The target is a WYL domain-containing protein from Lachnospiraceae.

Target sequence: MRTLSIAEQRNSKLHSVAEARKKWEQAKYTQKIIRVKLLCKSSIKAKCEEYLNGEIVEEYEGGEFLYEMNVPENEHFWYGTILAFADQAIVIEPPDLVERICLNCNQTLKQYEEV

Starting minibinder sequence: SPEDIYEEAVEALRAGMASEMFANFLEIILDLLESGDSSADEIIELVDDFLDENRDFGPAFKRRLRRIFRRYLREDPDELAEIIRRLLEERARQ

The predicted pose of the binder on its target:
């Protein structure tokens, strides 16, 4: 028995909060959570506290800080926020995310270059 | 002004739809609003639980979303349903 897609689940109209909660919790259970560590410049400290769902775990003289969060691997809001920080944040961990960001930046650069 | 409040709500909900979990959650909220079988307080509790457990959004954005949902669910749930419906339709046309 395959799991119903979101579209198929929508065709089964919900009538109660209890049914809605059950459906939401089932979808949430499938998320893979990863730990992300960033080295951030002081300029984005307020933005990290506003837009990201983690904690400053260490602060250095000069204002740089380490920021840690546990995020759903394939979600987009946290990832888009990191990309918007540009060179003001460097992903330290995990290695797979570092590779993903590098690939994204290379592909973006190629869009602006002549071949 | 009421127009400013509306535009702020639309902008925040649209921004949150970058999250797939939030977009799916809005579909669930819309179903509840259209059925009419759930009280505002029951839906507010569900929203609070979703945001408490959400790991994609930051705390300030979550506070903004809580304020929007509570205001509309208590004062004008029909307008919230219309906003969500239109945003979901926009998303489907892409």
């Amino acid at each position: 028995m395959r799991t119903l897609s979101i579209a198929e689940q929508r065709n089964s109209k919900l009538h109660s909060v209890a049914e809605a909660r059950k459906k939401w919790e089932q979808a949430k259970y499938t998320q893979k959570i990863i730990r992300v560590k960033l080295l951030c410049k002081s300029s984005i400290k307020a933005k990290c506290e506003e837009y990201l769902n983690g904690e400053i775990v260490e602060e250095y003289e000069g204002g740089e800080f380490l920021y840690e969060m546990n995020v759903p691997e394939n979600e987009h809001f946290w990832y888009g926020t990191i990309l918007a920080f540009a060179d003001q944040a460097i992903v330290i961990e995990p290695p797979d995310l570092v590779e993903r960001i590098c690939l994204n930046c290379n592909q973006t650069l190629k869009q602006y270059e002549e071949v | 002004s009421p127009e400013d409040i509306y535009e702020e709500a639309v902008e925040a909900l649209r921004a949150g739809m970058a999250s797939e979990m939030f977009a799916n959650f809005l579909e669930i909220i819309l179903d509840l609003l259209e059925s009419g079988d759930s009280s505002a307080d029951e839906i507010i509790e569900l929203v609070d639980d979703f945001l408490d457990e959400n790991r994609d959004f930051g705390p300030a954005f979550k506070r903004r979303l809580r304020r929007i949902f509570r205001r509309y669910l208590r004062e004008d749930p029909d307008e919230l349903a219309e906003i969500i419906r239109r945003l979901l339709e926009e998303r489907a046309r892409q």

Nothing here was tested at the bench: the structures and all changes in binding are computed predictions.

## Round 1: R55E and K62Q

With R55E and K62Q, the binder's predicted standing is about the same as at the start. In the loop before helix 4, Arg55 only grazes the target around Asn53 and Asn70 to Pro72, and Glu55 is similarly loose, although it also approaches Lys28 and Ile33. In helix 4, Gln62 gives up lysine's faint contact with target Asn53. The salt bridge from binder Glu53 to target Lys28 also goes. The starting design remains the running best.

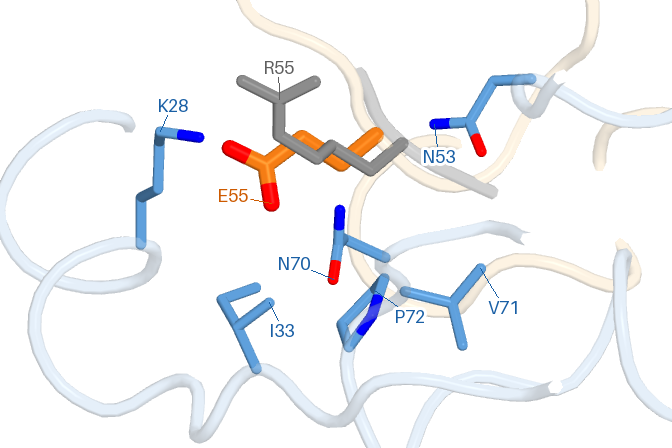
R55E, with the old side chain in gray, the new one in orange, and target Lys28, Ile33, Asn53, Asn70, Val71 and Pro72 in blue. Throughout, dashed lines are the polar contacts of just the one model drawn; the discussion ignores those that don't recur across predictions.

## Round 2: G58L

G58L leaves the prediction essentially level. Gly58, in the same loop, makes a backbone hydrogen bond with target Tyr51, whereas leucine lays its side chain against Tyr51 and Phe77. Binder Asp56 and Phe57 pick up contacts, but binder Phe61 loses target Phe77. This looks like an even trade, and glycine stays.

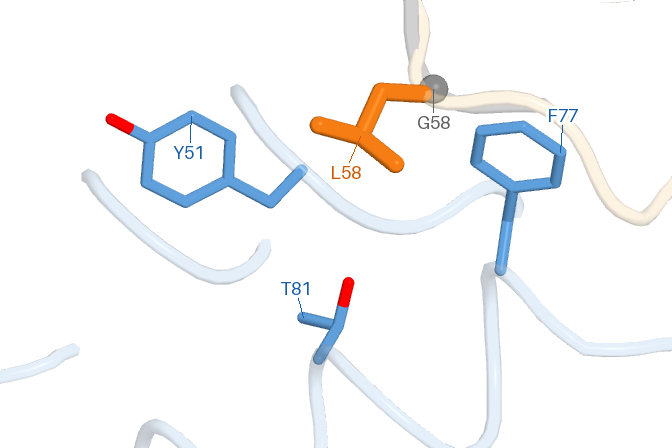
G58L beside target Tyr51, Phe77 and Thr81, with the old binder superimposed on the new pose.

## Round 3: A18M and A60F

The design carrying A18M and A60F is expected to be a much stronger binder. In helix 4, Phe60 keeps alanine's backbone hydrogen bond and packing with target Glu50 and adds contact with Tyr51, while binder Gly58 loses its bond to that tyrosine. Met18, in helix 1, only brushes target Glu75 and His76, as alanine did. These modest changes hardly explain so large a gain, and neither mutation can be credited alone. Both enter the running best.

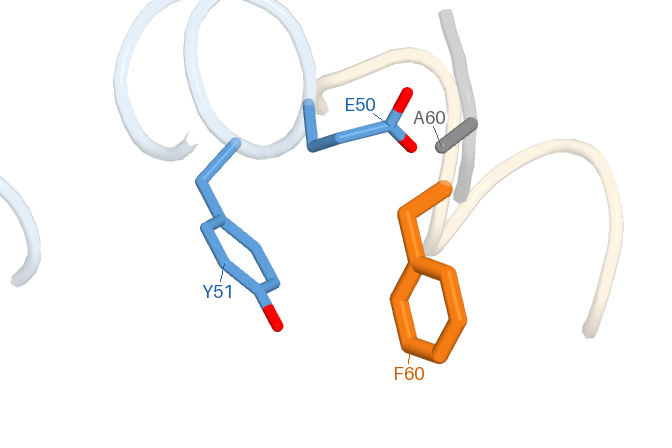
A60F next to target Glu50 and Tyr51.

## Round 4: I28Q and E42R

Together, I28Q and E42R come out behind in the prediction. Ile28, on helix 2, sits among target Leu14, Ala20, Lys23 and Trp24, and glutamine holds on to Leu14 alone. Binder Leu32 also loses target Ala20, and Phe60 its backbone bond to target Glu50. Position 42, on helix 3, merely skims target Val17 with either side chain. A polar amide in a largely hydrophobic patch is the likelier cause, and the pair is dropped.

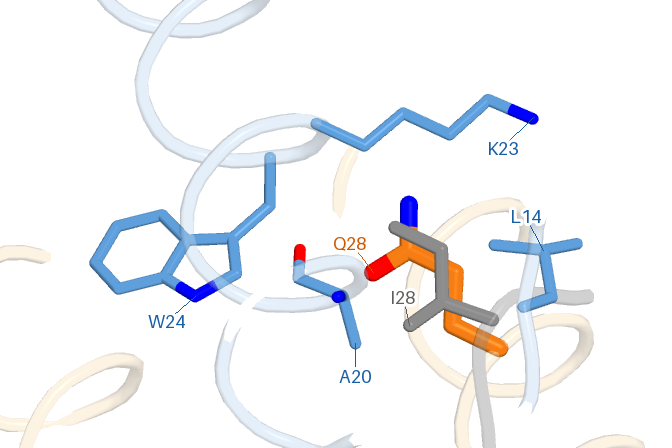
I28Q among target Leu14, Ala20, Lys23 and Trp24.

## Round 5: N24F

N24F is expected to make a stronger binder. Asn24, on helix 2, has no persistent contact with the target, but phenylalanine reaches Ile6, Gln9, Arg10, Lys23 and Ala27. Long polar side chains have hydrocarbon stems against which a ring can lie, so the gain plausibly comes from burying previously unused surface. Phe24 joins the running best.

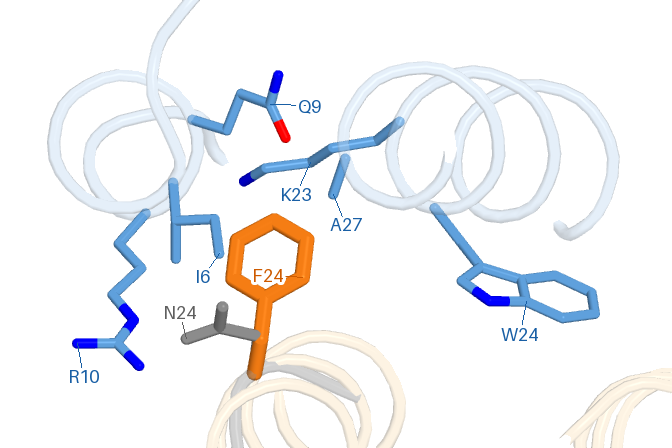
N24F with target Ile6, Gln9, Arg10, Lys23, Trp24 and Ala27.

## Round 6: M18T and I28M

Combining M18T with I28M makes little predicted difference. Thr18 rests against target His76, which methionine only grazed. Met28 retains target Leu14, Ala20 and Trp24 but lets go of Lys23. Nearby, binder Asp31 gains contacts with target Lys13 and the Leu14 backbone, while Leu32 loses target Ala20. The patch seems to accept another hydrophobic side chain at 28, but neither mutation is kept.

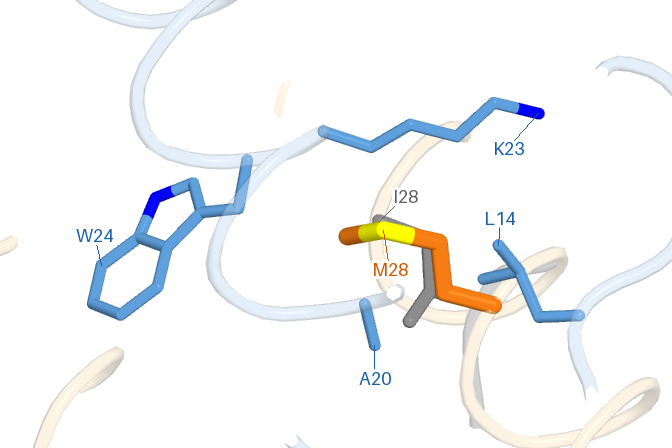
I28M facing target Leu14, Ala20, Lys23 and Trp24.

## Round 7: L46F

After L46F, the design is neither ahead nor behind in the prediction. Leu46, on helix 3, lies against target Arg21 and Trp24, and phenylalanine extends this to Val17 and Ala20. More of the binder closes around the target's Trp24, but binder Phe24 and Glu27 lose target Arg10, including a salt bridge. There seems to be room for a ring without any net benefit, so leucine remains.

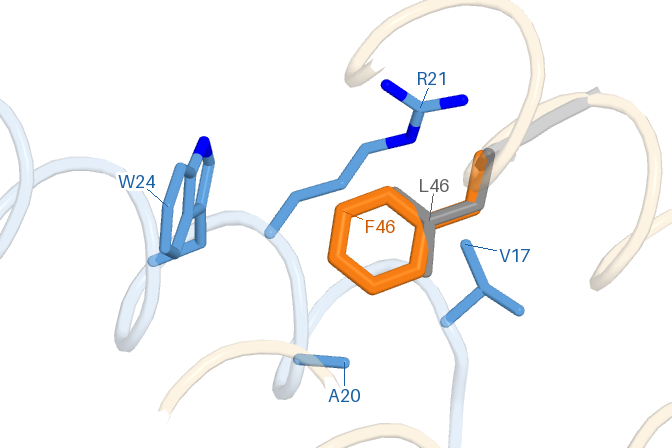
L46F against target Val17, Ala20, Arg21 and Trp24.

## Round 8: M21L and D56A

M21L with D56A yields what is expected to be a far weaker binder. On helix 2, Leu21 keeps methionine's packing with target Ala27, Lys28 and Gln31 and adds Trp24, but the backbone hydrogen bond to Glu75 disappears, as does the one from binder Glu20. In the loop, Asp56 hydrogen-bonds to the backbone of target Phe77 and Trp78. Alanine cannot do this, and simply touches Pro72 and Glu75.

Removing the aspartate relieves a like-charge approach to target Glu75, yet the lost hydrogen bonds probably matter more. Binder Leu46 and Asp49 also come off target Trp24. The damage cannot be divided between the mutations, and both are discarded.

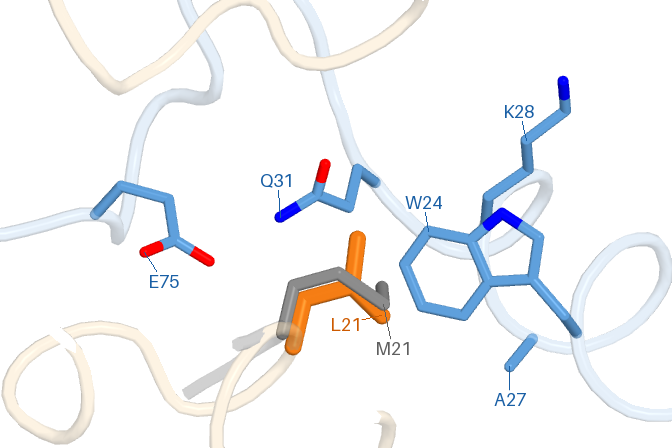
M21L with target Trp24, Ala27, Lys28, Gln31 and Glu75.

## Round 9: F24I and L46K

The prediction puts F24I plus L46K behind the running best. Ile24 reaches only target Lys23 and Trp24, giving up the ring's spread across Ile6, Gln9, Arg10 and Ala27. Lys46 loses leucine's packing with target Arg21 and Trp24 and brings a positive charge close to that arginine. Either the reduced coverage or the repulsion could account for the result, and neither mutation goes forward.

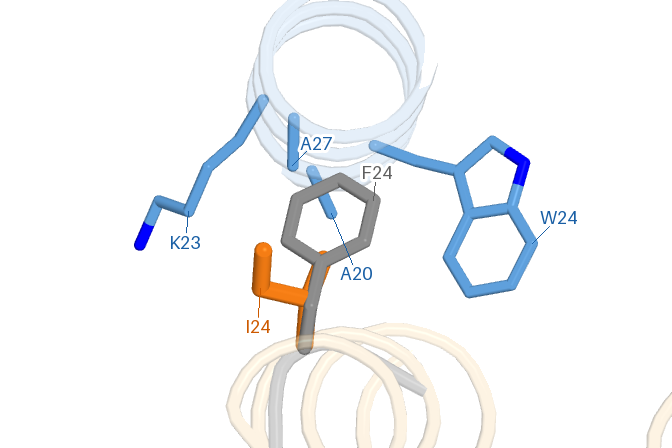
F24I near target Ala20, Lys23, Trp24 and Ala27, with the old binder overlaid on the new pose.

## Round 10: R55Q

R55Q has no appreciable effect on predicted binding. In the running best, Arg55 leans on target Ile33 and Asn70. Glutamine instead hydrogen-bonds to the Asn70 backbone, and its own backbone bonds to target Asn53. Binder Phe24 and Glu27 again lose target Arg10. Polar contacts apparently compensate for the lost packing, and Arg55 is retained.

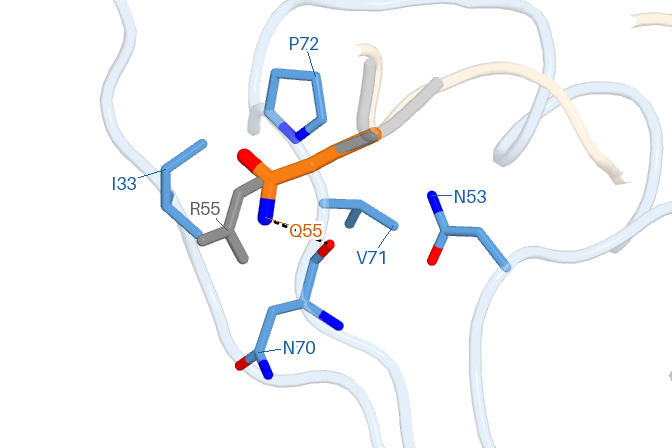
R55Q alongside target Ile33, Asn53, Asn70, Val71 and Pro72.

## Round 11: E34A and P59E

A design with E34A and P59E finishes about even in the prediction. Ala34, on helix 2, loses glutamate's marginal contact with target Lys13. At the start of helix 4, Pro59 skirts target Glu49 to Leu52, whereas Glu59 makes a backbone hydrogen bond with Glu50. Binder Arg55 and Phe57 also gain backbone bonds to target Asn53. The extra bonds bring no evident advantage, and the running best is unchanged.

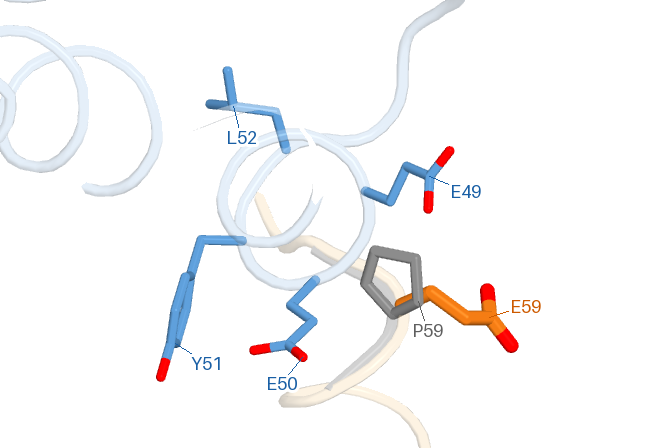
P59E beside target Glu49, Glu50, Tyr51 and Leu52.

## Round 12: E20N and R55E

Pairing E20N with R55E is expected to weaken binding. On helix 2, Asn20 preserves the backbone bond to target Glu75 but loses glutamate's salt bridge with Arg10, and binder Phe24 and Glu27 leave that arginine too. Glu55 exchanges packing with target Ile33 and Asn70 for a backbone bond to Asn53. R55E was tolerated in round 1, which casts suspicion on E20N, although the background was different then. Both are set aside.

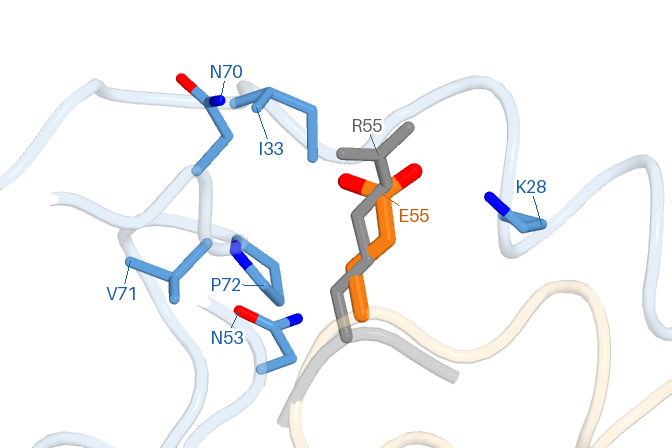
R55E amid target Lys28, Ile33, Asn53, Asn70, Val71 and Pro72.

## Round 13: S19N and S35Y

S19N and S35Y leave the design behind in the prediction. Ser19, in the loop before helix 2, hydrogen-bonds to target Glu75, and asparagine touches that glutamate without making the bond. On helix 2, Ser35 is only just in reach of target Leu14 and His15, while tyrosine settles against Lys13. Binder Ile28 also loses target Lys23. The short hydroxyl may suit Glu75 better than an amide does, though the tyrosine could contribute to the loss. Both serines stay.

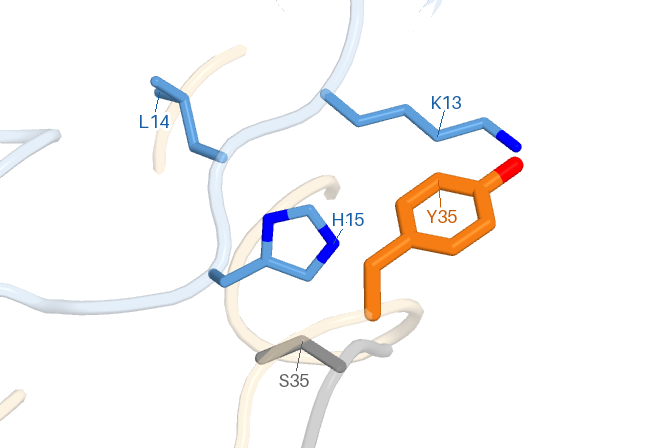
S35Y by target Lys13, Leu14 and His15.

## Round 14: I28L and F61H

With I28L and F61H, the design comes out ahead in the prediction. Leu28 meets the same target residues as isoleucine: Leu14, Ala20, Lys23 and Trp24. In helix 4, His61 lies against target Phe77 just as phenylalanine did. Binder Leu46 gains target Val17, while target Arg10 loses both its salt bridge with binder Glu27 and an unfavorable approach from binder Arg91. A subtly better fit is possible, but the contacts do not single out a cause. Both mutations pass into the running best.

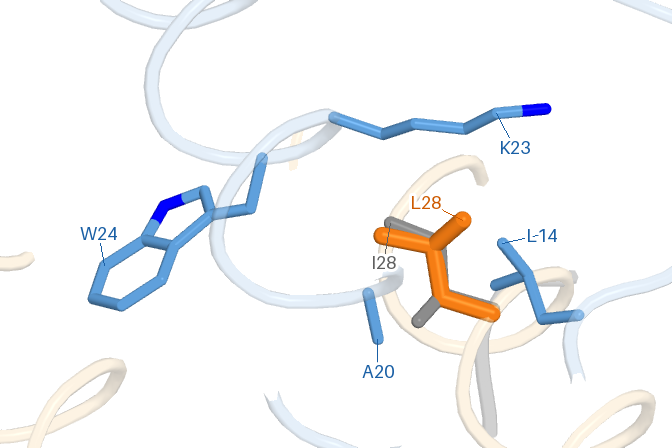
I28L within reach of target Leu14, Ala20, Lys23 and Trp24.

## Round 15: E42Y

For E42Y, the prediction hardly moves. Like glutamate, and arginine earlier, tyrosine at this helix 3 position only skims target Val17, and binder Asp37 loses its hydrogen bond to target His15. The site seems too peripheral for a ring to bury much surface, so Glu42 stays.

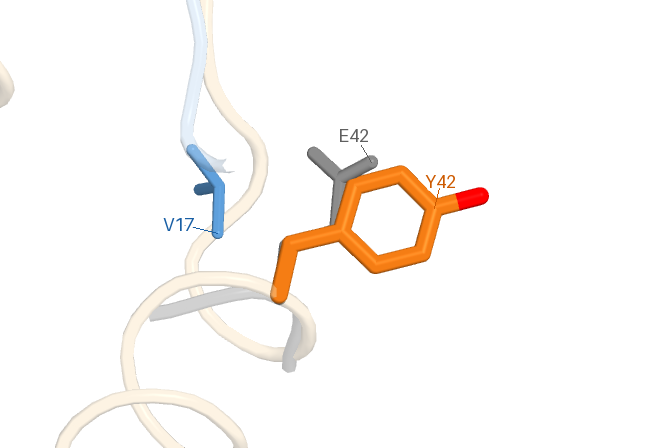
E42Y near target Val17.

## Round 16: R63K

R63K is expected to bind about as well as the running best. Arg63, on helix 4, forms a salt bridge with target Glu50, whereas the shorter lysine finds no lasting partner. Binder Met18 also loses a contact it now makes with target Phe77. The salt bridge appears to contribute little, as is common near solvent, and the mutation is not adopted.

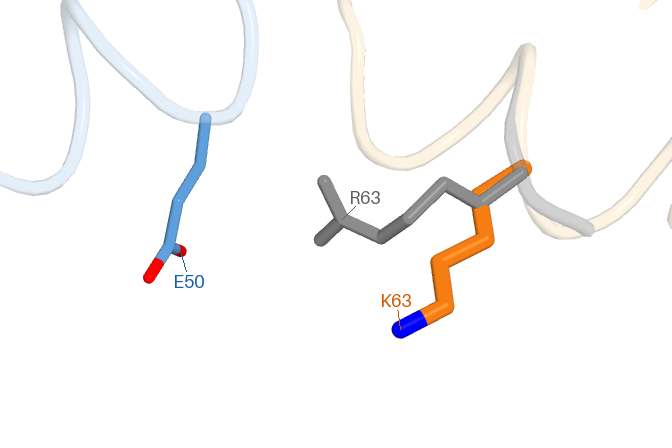
R63K opposite target Glu50.

## Round 17: E34R

Reversing a charge with E34R leaves the design tied in the prediction. In the running best, Glu34 on helix 2 forms a salt bridge with target Lys13, while arginine makes no sustained contact. A flexible side chain can presumably turn away from the like charge at little cost. Glutamate is kept.

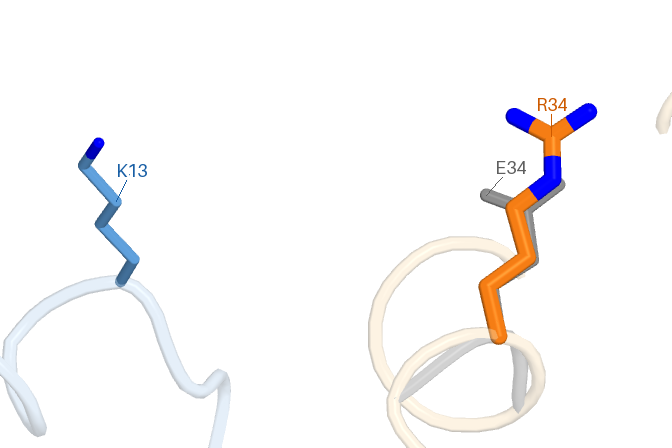
E34R and target Lys13.

## Round 18: D31L

Predicted binding holds steady with D31L. Asp31, on helix 2, both pairs with target Lys13 and touches Leu14. Leucine keeps only the Leu14 contact, and neighboring binder Leu32 now reaches Leu14 as well. Hydrophobic packing may offset the lost salt bridge, but Asp31 remains in the running best.

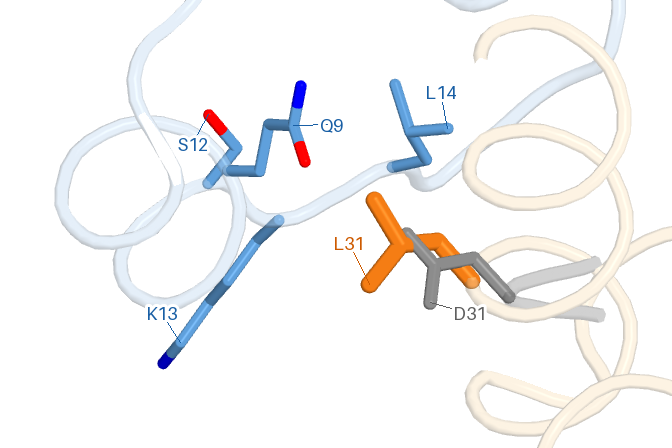
D31L with target Gln9, Ser12, Lys13 and Leu14.

## Round 19: F60A

The reversion F60A produces much the same prediction. Alanine keeps the backbone hydrogen bond with target Glu50 and still touches both Glu50 and Tyr51. The ring therefore seems dispensable in this background, which cautions against crediting it with the large gain in round 3. That does not establish Met18 as the cause, since threonine was tolerated there in round 6. Phe60 is left in place.

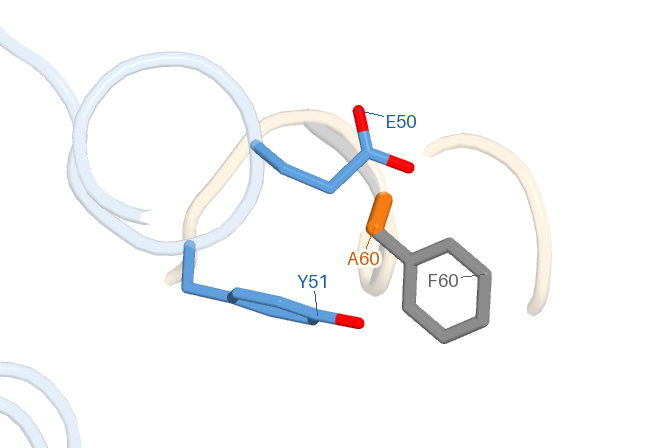
F60A at target Glu50 and Tyr51.

## What the target wants from a binder

The best design overall comes from round 14 and carries A18M, N24F, I28L, A60F and F61H. It is expected to be a much stronger binder than the starting design, and its interface is predicted with confidence.

Final sequence: SPEDIYEEAVEALRAGMMSEMFAFFLELILDLLESGDSSADEIIELVDDFLDENRDFGPFHKRRLRRIFRRYLREDPDELAEIIRRLLEERARQ

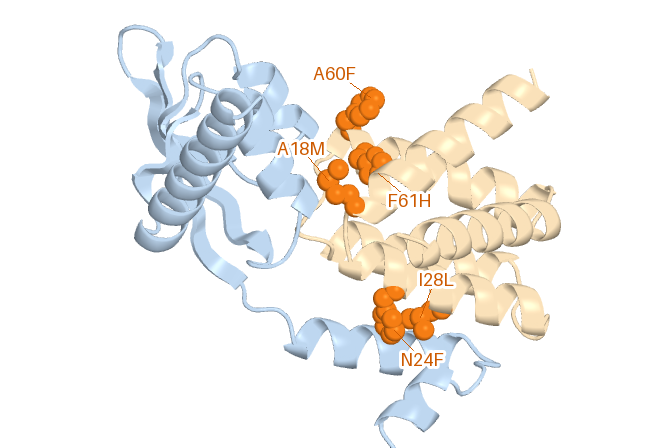
The whole final complex, with the target in pale blue, the binder in pale orange and side chains that differ from the start as orange spheres.

The predictions favor hydrophobic coverage of the target surface from Leu14 to Ala27, especially around Trp24. Binder Leu28, Leu32, Leu46 and Phe50 supply it. Position 28 does well with leucine and accepts isoleucine or methionine, while 46 takes leucine or phenylalanine. Phenylalanine at binder position 24, which ends up against target Lys23 and Ala27, is the only mutation shown to improve the prediction by itself.

Around target Glu75 to Trp78, the predictions favor keeping precise hydrogen bonds: from the hydroxyl of binder Ser19, the backbone of Glu20 and Met21, and the carboxylate of Asp56. Binder Met18, Phe57 and His61 add packing against target Phe77, and position 60 meets target Glu50 and Tyr51 with either a small or an aromatic side chain.

The changes to avoid, though each was seen only alongside another mutation, are a polar residue at 28, a positive charge at 46, a smaller side chain at 24, asparagine at 19 or 20, tyrosine at 35, and above all M21L together with D56A. The salt bridges from binder positions 31, 34 and 63 can each be lost with little predicted cost, and added bulk at 42 or 58 brings no predicted gain.